Target, a PRC-barrel domain-containing protein from an Acidimicrobiia bacterium: MNVSELLGKPVLDLSTATTVGRIDDVVLDVPGRRLHGLRVGKSTGAGEWLAWDDIKAVGSDAVTIDAVDRVGAIPAELPGCWLRGDKALGGRVLSDGGRELGSLTDIDLDAESGALQSVVLGDRRLEADSLQGIGTYATVVRDPADR

Starting minibinder, 69 residues: MSKAERLREIYKKYAEGFEQGEALLEKIEPDDVEESAFFLYGFLSSDHLEEDEEKAFLEEIMEVMREEN

In silico complex, binder last:
């Protein structure tokens, strides 16, 4: 799976067979190299936060949860970043040496573990280890050519 | 001042009010330049800085990292 596929995907409550919101943001734990959680837009739950560990499955048509009570308050402390589609995807990518490398096309994730797989720059894929940080101004990657 | 010390001074300048990072910073070897830079790039992801501040933050880090000693 990838971040662009997650954005806009419905969240399905399995106990009621109803849609309880749609993913409108993805939060990555960059140091941990994994999906941390999702923001659920237009949530019918008590909050907007869906932690990775509370997801039952990521399907092609929906993210499934056991019940809407899994969608709660945004944690007071987030170790990762808010990956906002209009700010990060399509945004500037810099090497850690300051060179412009192009635009962030997508981030690939393992659907079963949530592990970060790769950073996509147009037709190039960089290993997950290359990702250093994701901010509003730029995403920073390690450039193998600088080694 | 060493590169690692300079990176920590940059963090202090930009991370005012971001208390979560102090515990993480304490776990990094004080003279490990690569680990310190990774921590600062990770702070980028906290969304603590506005865009103009983030640009300045990155320029300072990259200036340190481009130096040969």
């Amino acid at each position: 799976m990838n971040v662009s596929e997650l954005l806009g995907k419905p969240v399905l409550d399995l106990s009621t067979a109803t849609t309880v919101g749609r993913i409108d943001d993805v939060v990555l734990d960059v140091p941990g190299r994994r999906l941390h959680g999702l923001r659920v837009g237009k949530s019918t739950g008590a909050g907007e936060w869906l932690a990775w560990d509370d997801i039952k499955a990521v399907g092609s048509d929906a993210v499934t949860i056991d019940a809407v009570d899994r969608v709660g308050a945004i944690p007071a402390e987030l170790p990762g970043c808010w990956l906002r589609g209009d700010k990060a995807l399509g945004g500037r990518v810099l090497s850690d040496g300051g060179r412009e490398l192009g635009s962030l096309t997508d981030i690939d994730l393992d659907a079963e573990s949530g592990a970060l797989q790769s950073v996509v720059l147009g037709d190039r894929r960089l290993e997950a280890d290359s990702l250093q940080g994701i901010g509003t101004y730029a995403t920073v990657v390690r450039d193998p050519a600088d080694r | 001042m060493s590169k690692a010390e300079r990176l920590r001074e940059i963090y202090k300048k930009y991370a005012e009010g971001f208390e979560q990072g102090e515990a993480l910073l304490e776990k990094i070897e004080p003279d490990d330049v690569e680990e310190s830079a990774f921590f600062l790039y990770g702070f980028l992801s906290s969304d603590h800085l506005e865009e103009d501040e983030e640009k300045a933050f990155l320029e300072e880090i990259m200036e340190v990292m481009r130096e040969e000693n």

All structures and binding outcomes described here were computed rather than measured.

## Step 1: E51Y/E54M

E51Y/E54M was predicted to weaken binding relative to the starting design, which remained the template. Binder Glu51 and Glu54, in helix 4, had both rested against target Tyr137, and Glu54 had hydrogen-bonded to the target backbone at Thr136, Tyr137 and Ala138. Methionine cannot reproduce those bonds, but the variant had no reliable pose, and neither edit could be blamed alone.

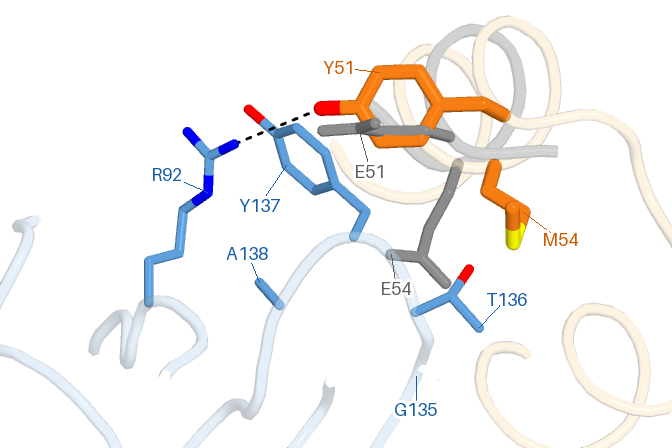
E51Y/E54M near target Arg92 and Gly135 to Ala138, with old side chains gray, new ones orange and target residues blue. In every panel, a dashed line is a polar contact in that particular model; only those that persist from model to model count as bonds in the text.

## Step 2: F38Y/R66K

Predicted affinity was essentially unchanged by F38Y/R66K, and the template was kept. In binder helix 3, Tyr38 lay against target Gln132 as phenylalanine had. In helix 4, Lys66 only grazed target Gly97, losing arginine's hydrogen bond to its backbone, which suggested that this bond contributed little.

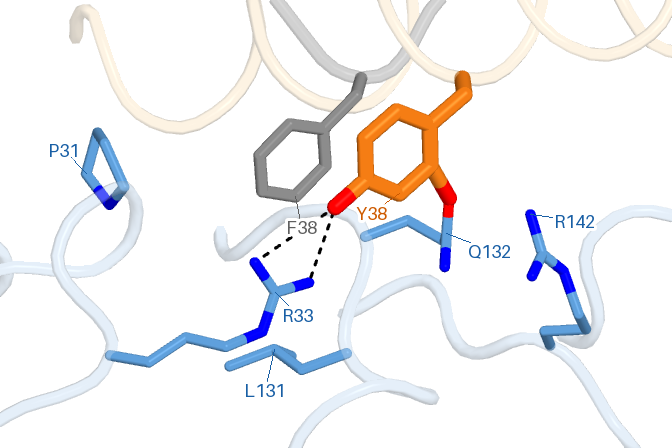
F38Y beside target Pro31, Arg33, Leu131, Gln132 and Arg142.

## Step 3: Y41N

Y41N left predicted binding about the same and was not adopted. Binder Tyr41, in helix 3, had contacted target Asp96, Gln132 and Val140 and hydrogen-bonded to the Asp96 backbone. Asparagine merely brushed target Gly133 and Ile134. The binder shifted its pose, which may have offset the loss.

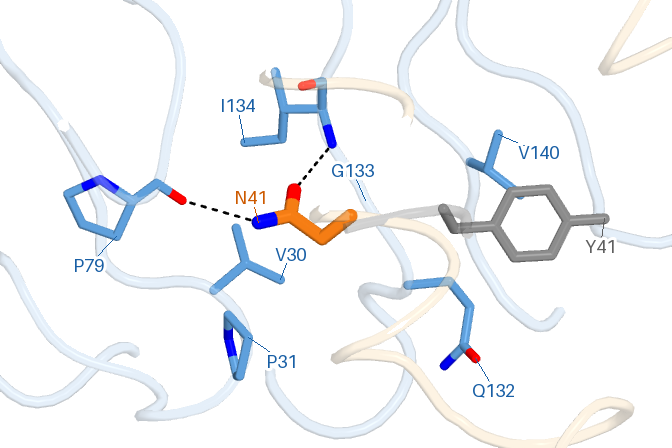
Y41N among target residues including Gln132, Gly133, Ile134 and Val140.

## Step 4: D47E/E54D

Predicted affinity fell sharply with D47E/E54D, and the pair was discarded. Binder Asp47, in a loop, had scarcely reached target Thr136, whereas Glu54 had bonded along the target's Thr136 to Ala138 backbone. Aspartate keeps the charge but may be too short to reach. With two edits and no dependable pose, this remained an inference.

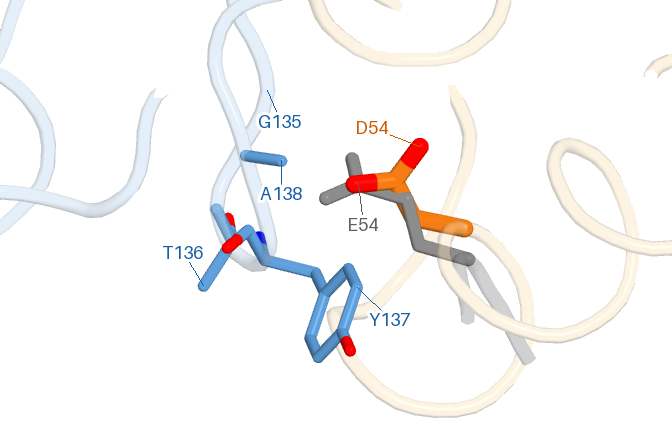
E54D, with the variant laid onto the template's pose, beside target Gly135 to Ala138.

## Step 5: S45M

The S45M variant was expected to be a weaker binder and was set aside. Binder Ser45, in helix 3, had hydrogen-bonded to the backbone of target Ile134. The variant could not be placed with confidence; methionine may have been too long for a position so near the target's main chain.

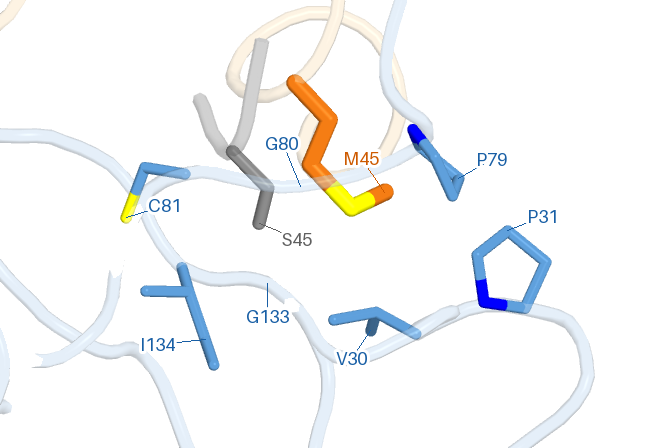
S45M near target Val30, Pro31, Pro79 to Cys81, Gly133 and Ile134.

## Step 6: S45W/M62Y

S45W/M62Y was predicted to weaken binding, so the template stood. Binder Met62, in helix 4, had lain against target Leu94, Asp96, Gly98 and Val140. Tryptophan may have crowded the space around binder position 45, or tyrosine may have buried an unpaired hydroxyl at 62. No reliable pose emerged to distinguish these possibilities.

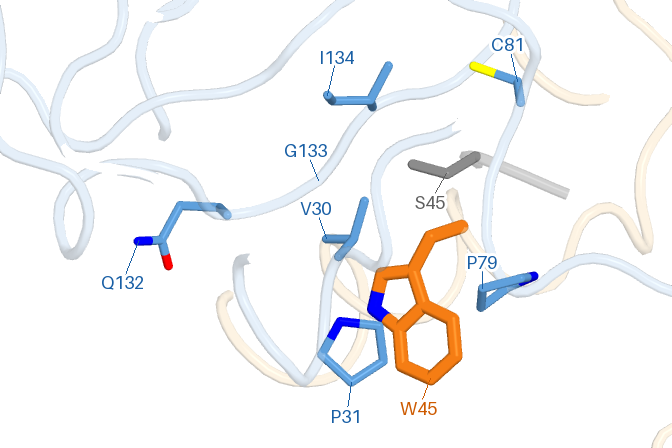
S45W among target residues including Pro79, Cys81, Gly133 and Ile134.

## Step 7: E34Q/K55V

With E34Q/K55V, predicted affinity fell, and neither edit was retained. Binder Glu34, in helix 3, had formed a salt bridge with target Arg147, while Lys55, in helix 4, had leaned on target Tyr137. Glutamine lacks the charge and valine the reach, so either could have mattered. The variant's pose was uncertain.

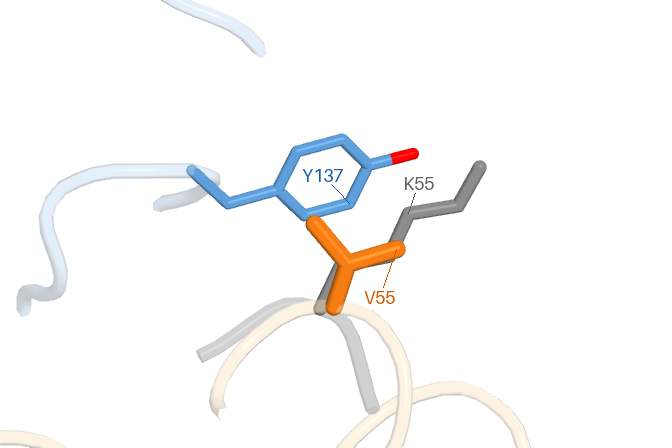
K55V beside target Tyr137.

## Step 8: Q20F/E54M

Q20F/E54M was expected to give a much weaker binder and was dropped. Binder Gln20, in helix 2, had made no consistent target contact, leaving the loss of Glu54's hydrogen bonds as the likelier cause. No trustworthy pose was obtained, and an effect of Phe20 could not be excluded.

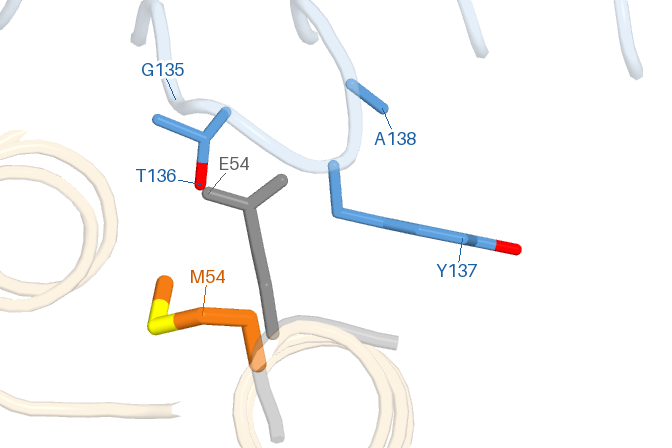
E54M beside target Gly135, Thr136, Tyr137 and Ala138.

## Step 9: E54L

E54L alone was predicted to weaken binding greatly and was not kept. The variant had no convincing pose. Leucine's side chain cannot accept hydrogen bonds, so the result suggested that the target backbone from Thr136 to Ala138 needed a polar partner at binder position 54.

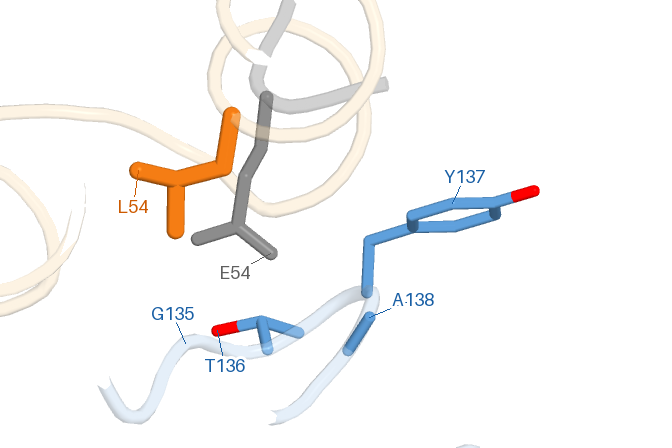
E54L, with the variant laid onto the template's pose, near target Gly135 to Ala138.

## Step 10: G42W/E54W

Predicted affinity fell with G42W/E54W, leaving the template unchanged. Binder Gly42, in helix 3, had only skimmed target Gln132. An indole there added considerable bulk, while another at binder position 54 removed the carboxylate that had engaged the target loop. The pose was unresolved, and the two effects could not be separated.

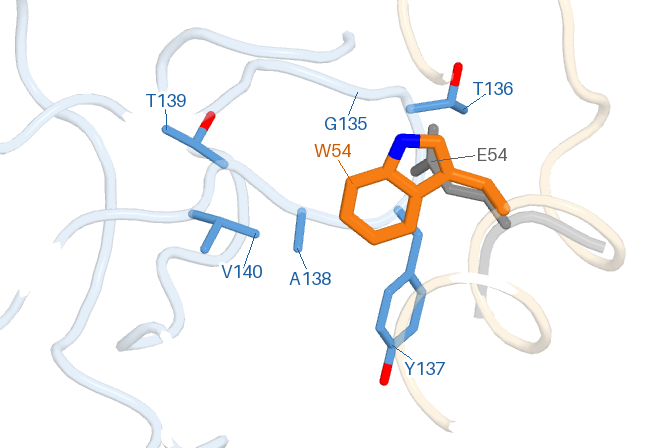
E54W, with the variant laid onto the template's pose, near target Gly135 to Val140.

## Step 11: E54Q/M62F

E54Q/M62F was predicted to strengthen binding greatly and became the template. Binder Gln54 kept hydrogen bonds to the backbone of target Thr136 and Tyr137, lost that to Ala138 and gained one to the Thr136 side chain. Glutamine matches glutamate's reach but can donate as well as accept.

Binder Phe62 retained methionine's contacts with target Leu94, Asp96, Gly98 and Val140 and added Gly97, plausibly because a flat ring sits well against glycines. Elsewhere, binder Leu44 lost contact with target Gly133. This step alone could not apportion the gain between the edits.

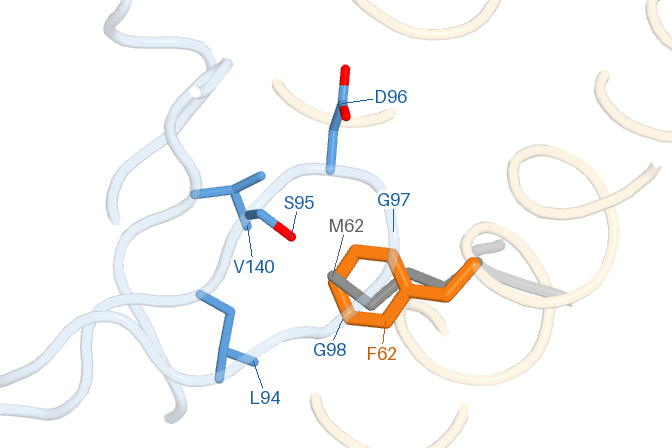
M62F beside target Leu94 to Gly98 and Val140.

## Step 12: H48N/E51G

Against the new template, H48N/E51G caused a large fall in predicted affinity and was rejected. Binder loop position 48 had no stable target contact before or after. Binder Glu51 had rested on target Thr136 and Tyr137, whereas glycine hardly reached Thr136. Lost packing, perhaps with a less stable helix 4, was the more plausible explanation, although E51G was not tested alone.

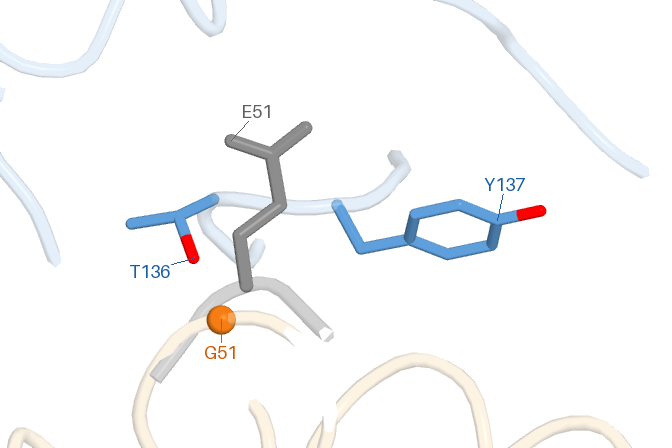
E51G beside target Thr136 and Tyr137.

## Step 13: F62L

The F62L variant was expected to be a far weaker binder, so Phe62 stayed. No reliable pose was found. Leucine is also hydrophobic, but its shorter, branched side chain probably could not span the target surface from Leu94 to Gly98 and Val140 as phenylalanine or methionine had.

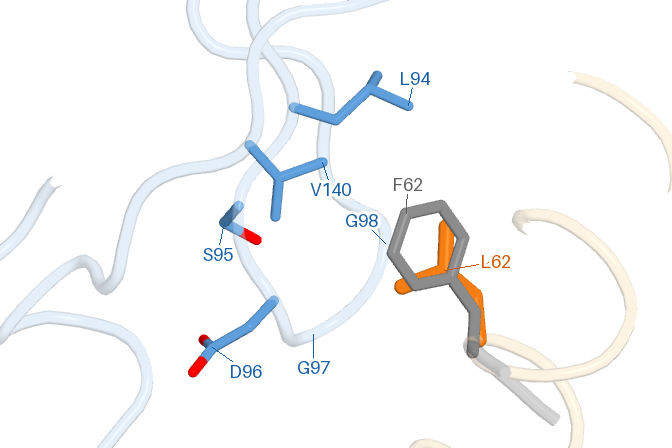
F62L near target Leu94 to Gly98 and Val140.

## Step 14: S45A

Predicted affinity rose with S45A, which joined E54Q/M62F in the template. Binder Ala45 gave up serine's hydrogen bond to the target Ile134 backbone and nestled against target Gly80. Together with the methionine and tryptophan variants, this suggested that small size mattered more here than the hydroxyl. Alanine's preference for helices may also have helped.

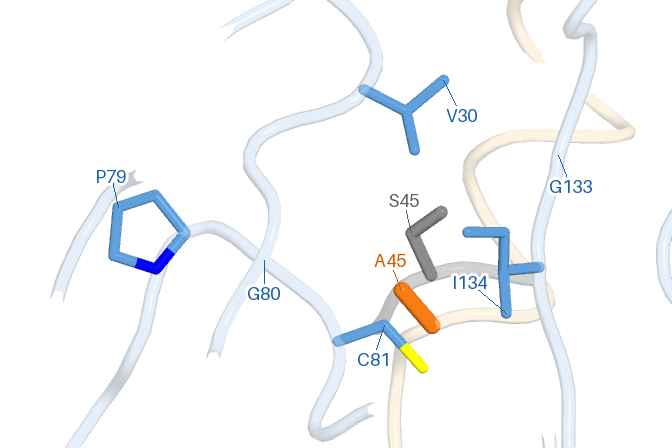
S45A near target Val30, Pro79 to Cys81, Gly133 and Ile134.

## Step 15: F38P

F38P was predicted to weaken binding severely and was discarded. Binder Phe38 had covered target Pro31, Arg33 and Gln132; proline reached only Val30 and Pro31. Binder Tyr41 also lost its packing against target Asp96. New contacts from binder Phe39 to target Pro31 and binder Gln54 to target Tyr137 did not compensate. Besides removing the aromatic ring, proline may have distorted helix 3.

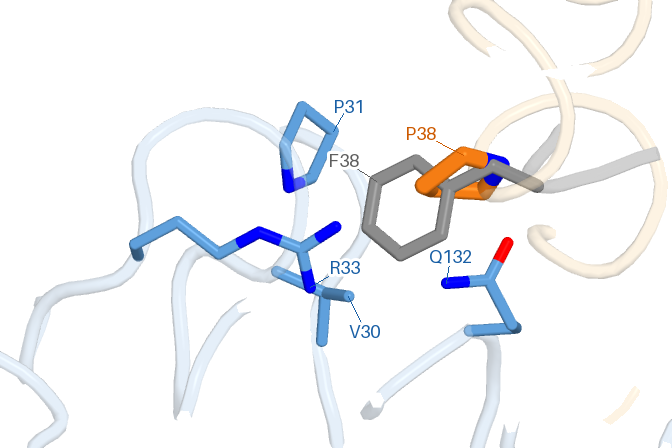
F38P, with the old binder laid onto the new pose, near target Val30, Pro31, Arg33 and Gln132.

## Step 16: Q54E

Predicted affinity fell with the reversion Q54E, and Gln54 was retained. Glutamate regained the backbone bond to target Ala138 and packed more broadly, while binder Leu44 gained contact with target Ile134 and Gly135. However, the bond to the target Thr136 side chain disappeared. That loss, or the cost of partly burying a charge, may have outweighed the added contacts. This single edit indicated that Gln54 was beneficial in its own right.

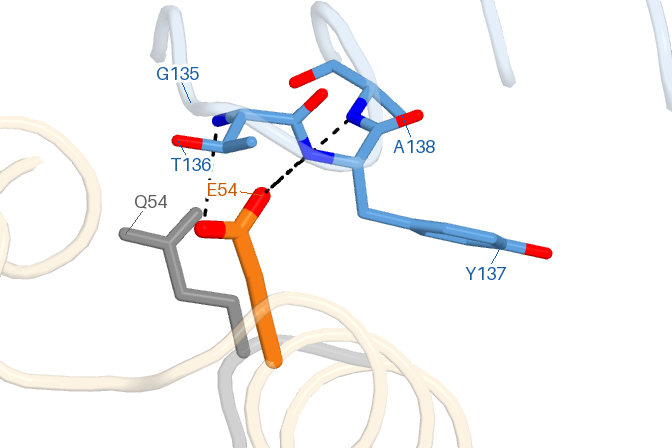
Q54E beside target Gly135, Thr136, Tyr137 and Ala138.

## Step 17: Y41N/E53K

Y41N/E53K was expected to yield a much weaker binder and was not carried forward. Binder position 53, in helix 4, made no lasting target contact with either residue. Binder Asn41 left tyrosine's site at target Asp96, Gln132 and Val140 for Val30, Pro31, Gly133 and a hydrogen bond to the Pro79 backbone. Binder Ala45 gained target Cys81, but binder Phe38 lost target Arg33 and Gln132, and binder Glu51 lost target Thr136, suggesting a wider disturbance.

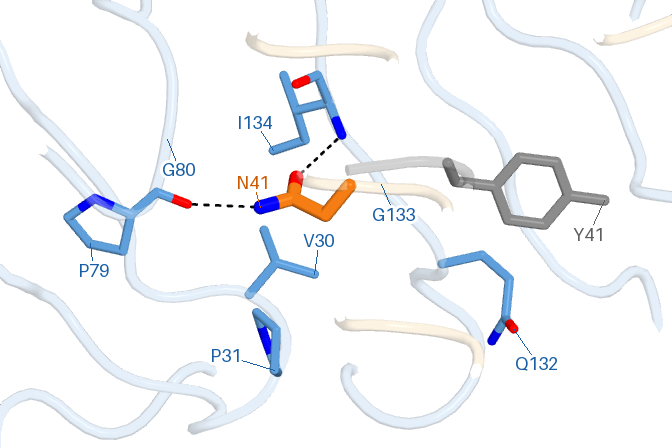
Y41N, with the old binder laid onto the new pose, near target Val30, Pro31, Pro79, Gly80 and Gln132 to Ile134.

## Step 18: Y41N

With Y41N alone, predicted affinity fell steeply, and the template stood. Binder Asn41 hydrogen-bonded to the target backbone at Pro79, Gln132 and Ile134, and binder Leu40 and Leu44 gained packing. Yet the contact with target Asp96 was gone, and binder Phe38 again lost target Arg33 and Gln132. The new polar bonds apparently could not replace aromatic packing. The same edit had been neutral in step 3, so its cost depended on the surrounding sequence.

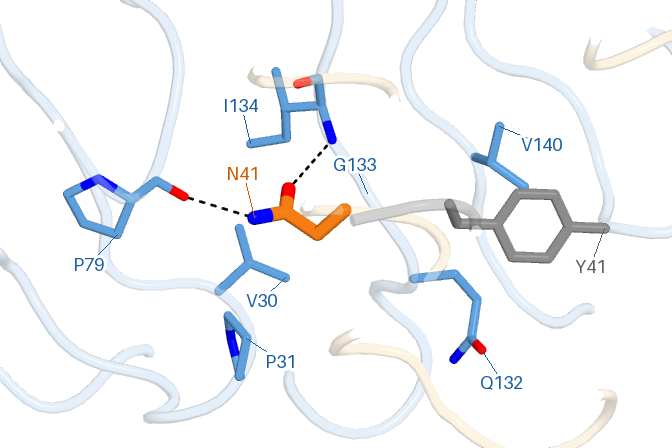
Y41N near target Val30, Pro31, Pro79, Gln132 to Ile134 and Val140.

## Final design and target preferences

The best design was the template from step 14, carrying S45A/E54Q/M62F. It was expected to be a far stronger binder than the starting design, and its interface was modelled with confidence.

Final sequence: MSKAERLREIYKKYAEGFEQGEALLEKIEPDDVEESAFFLYGFLASDHLEEDEQKAFLEEIFEVMREEN

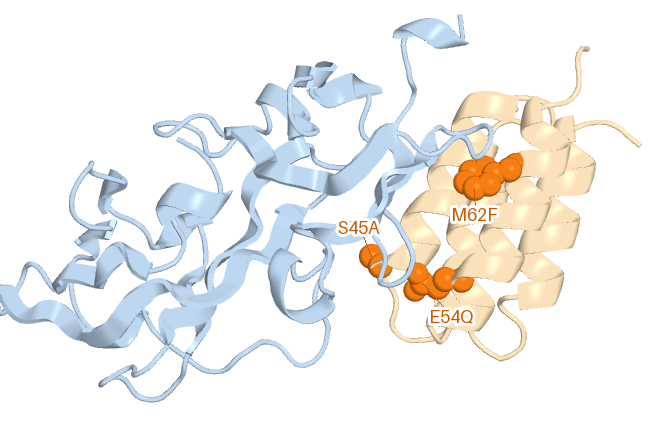
The whole final complex, with the target pale blue, the binder pale orange and the side chains of S45A/E54Q/M62F as orange spheres.

The predictions favored an interface carried by binder helices 3 and 4. In helix 4, position 54 called for a polar side chain long enough to reach the target loop at Thr136 and Tyr137, with glutamine preferred to glutamate. Binder Phe62 suited the target patch around Leu94, Gly97, Gly98 and Val140, although it was never compared with methionine in isolation. Binder Glu51, Lys55 and Leu58 added packing around target Tyr137.

In helix 3, the predictions favored an aromatic ring at 38 against target Pro31, Arg33 and Gln132, tyrosine at 41 against target Asp96 and Val140, and a small residue at 45, preferably alanine, beside target Gly80.

They argued against proline at binder position 38, bulk at 45, hydrophobic residues at 54, leucine at 62 and, in the improved design, asparagine at 41. Glycine at 51 and aspartate at 54 also looked unfavorable, though only in paired edits.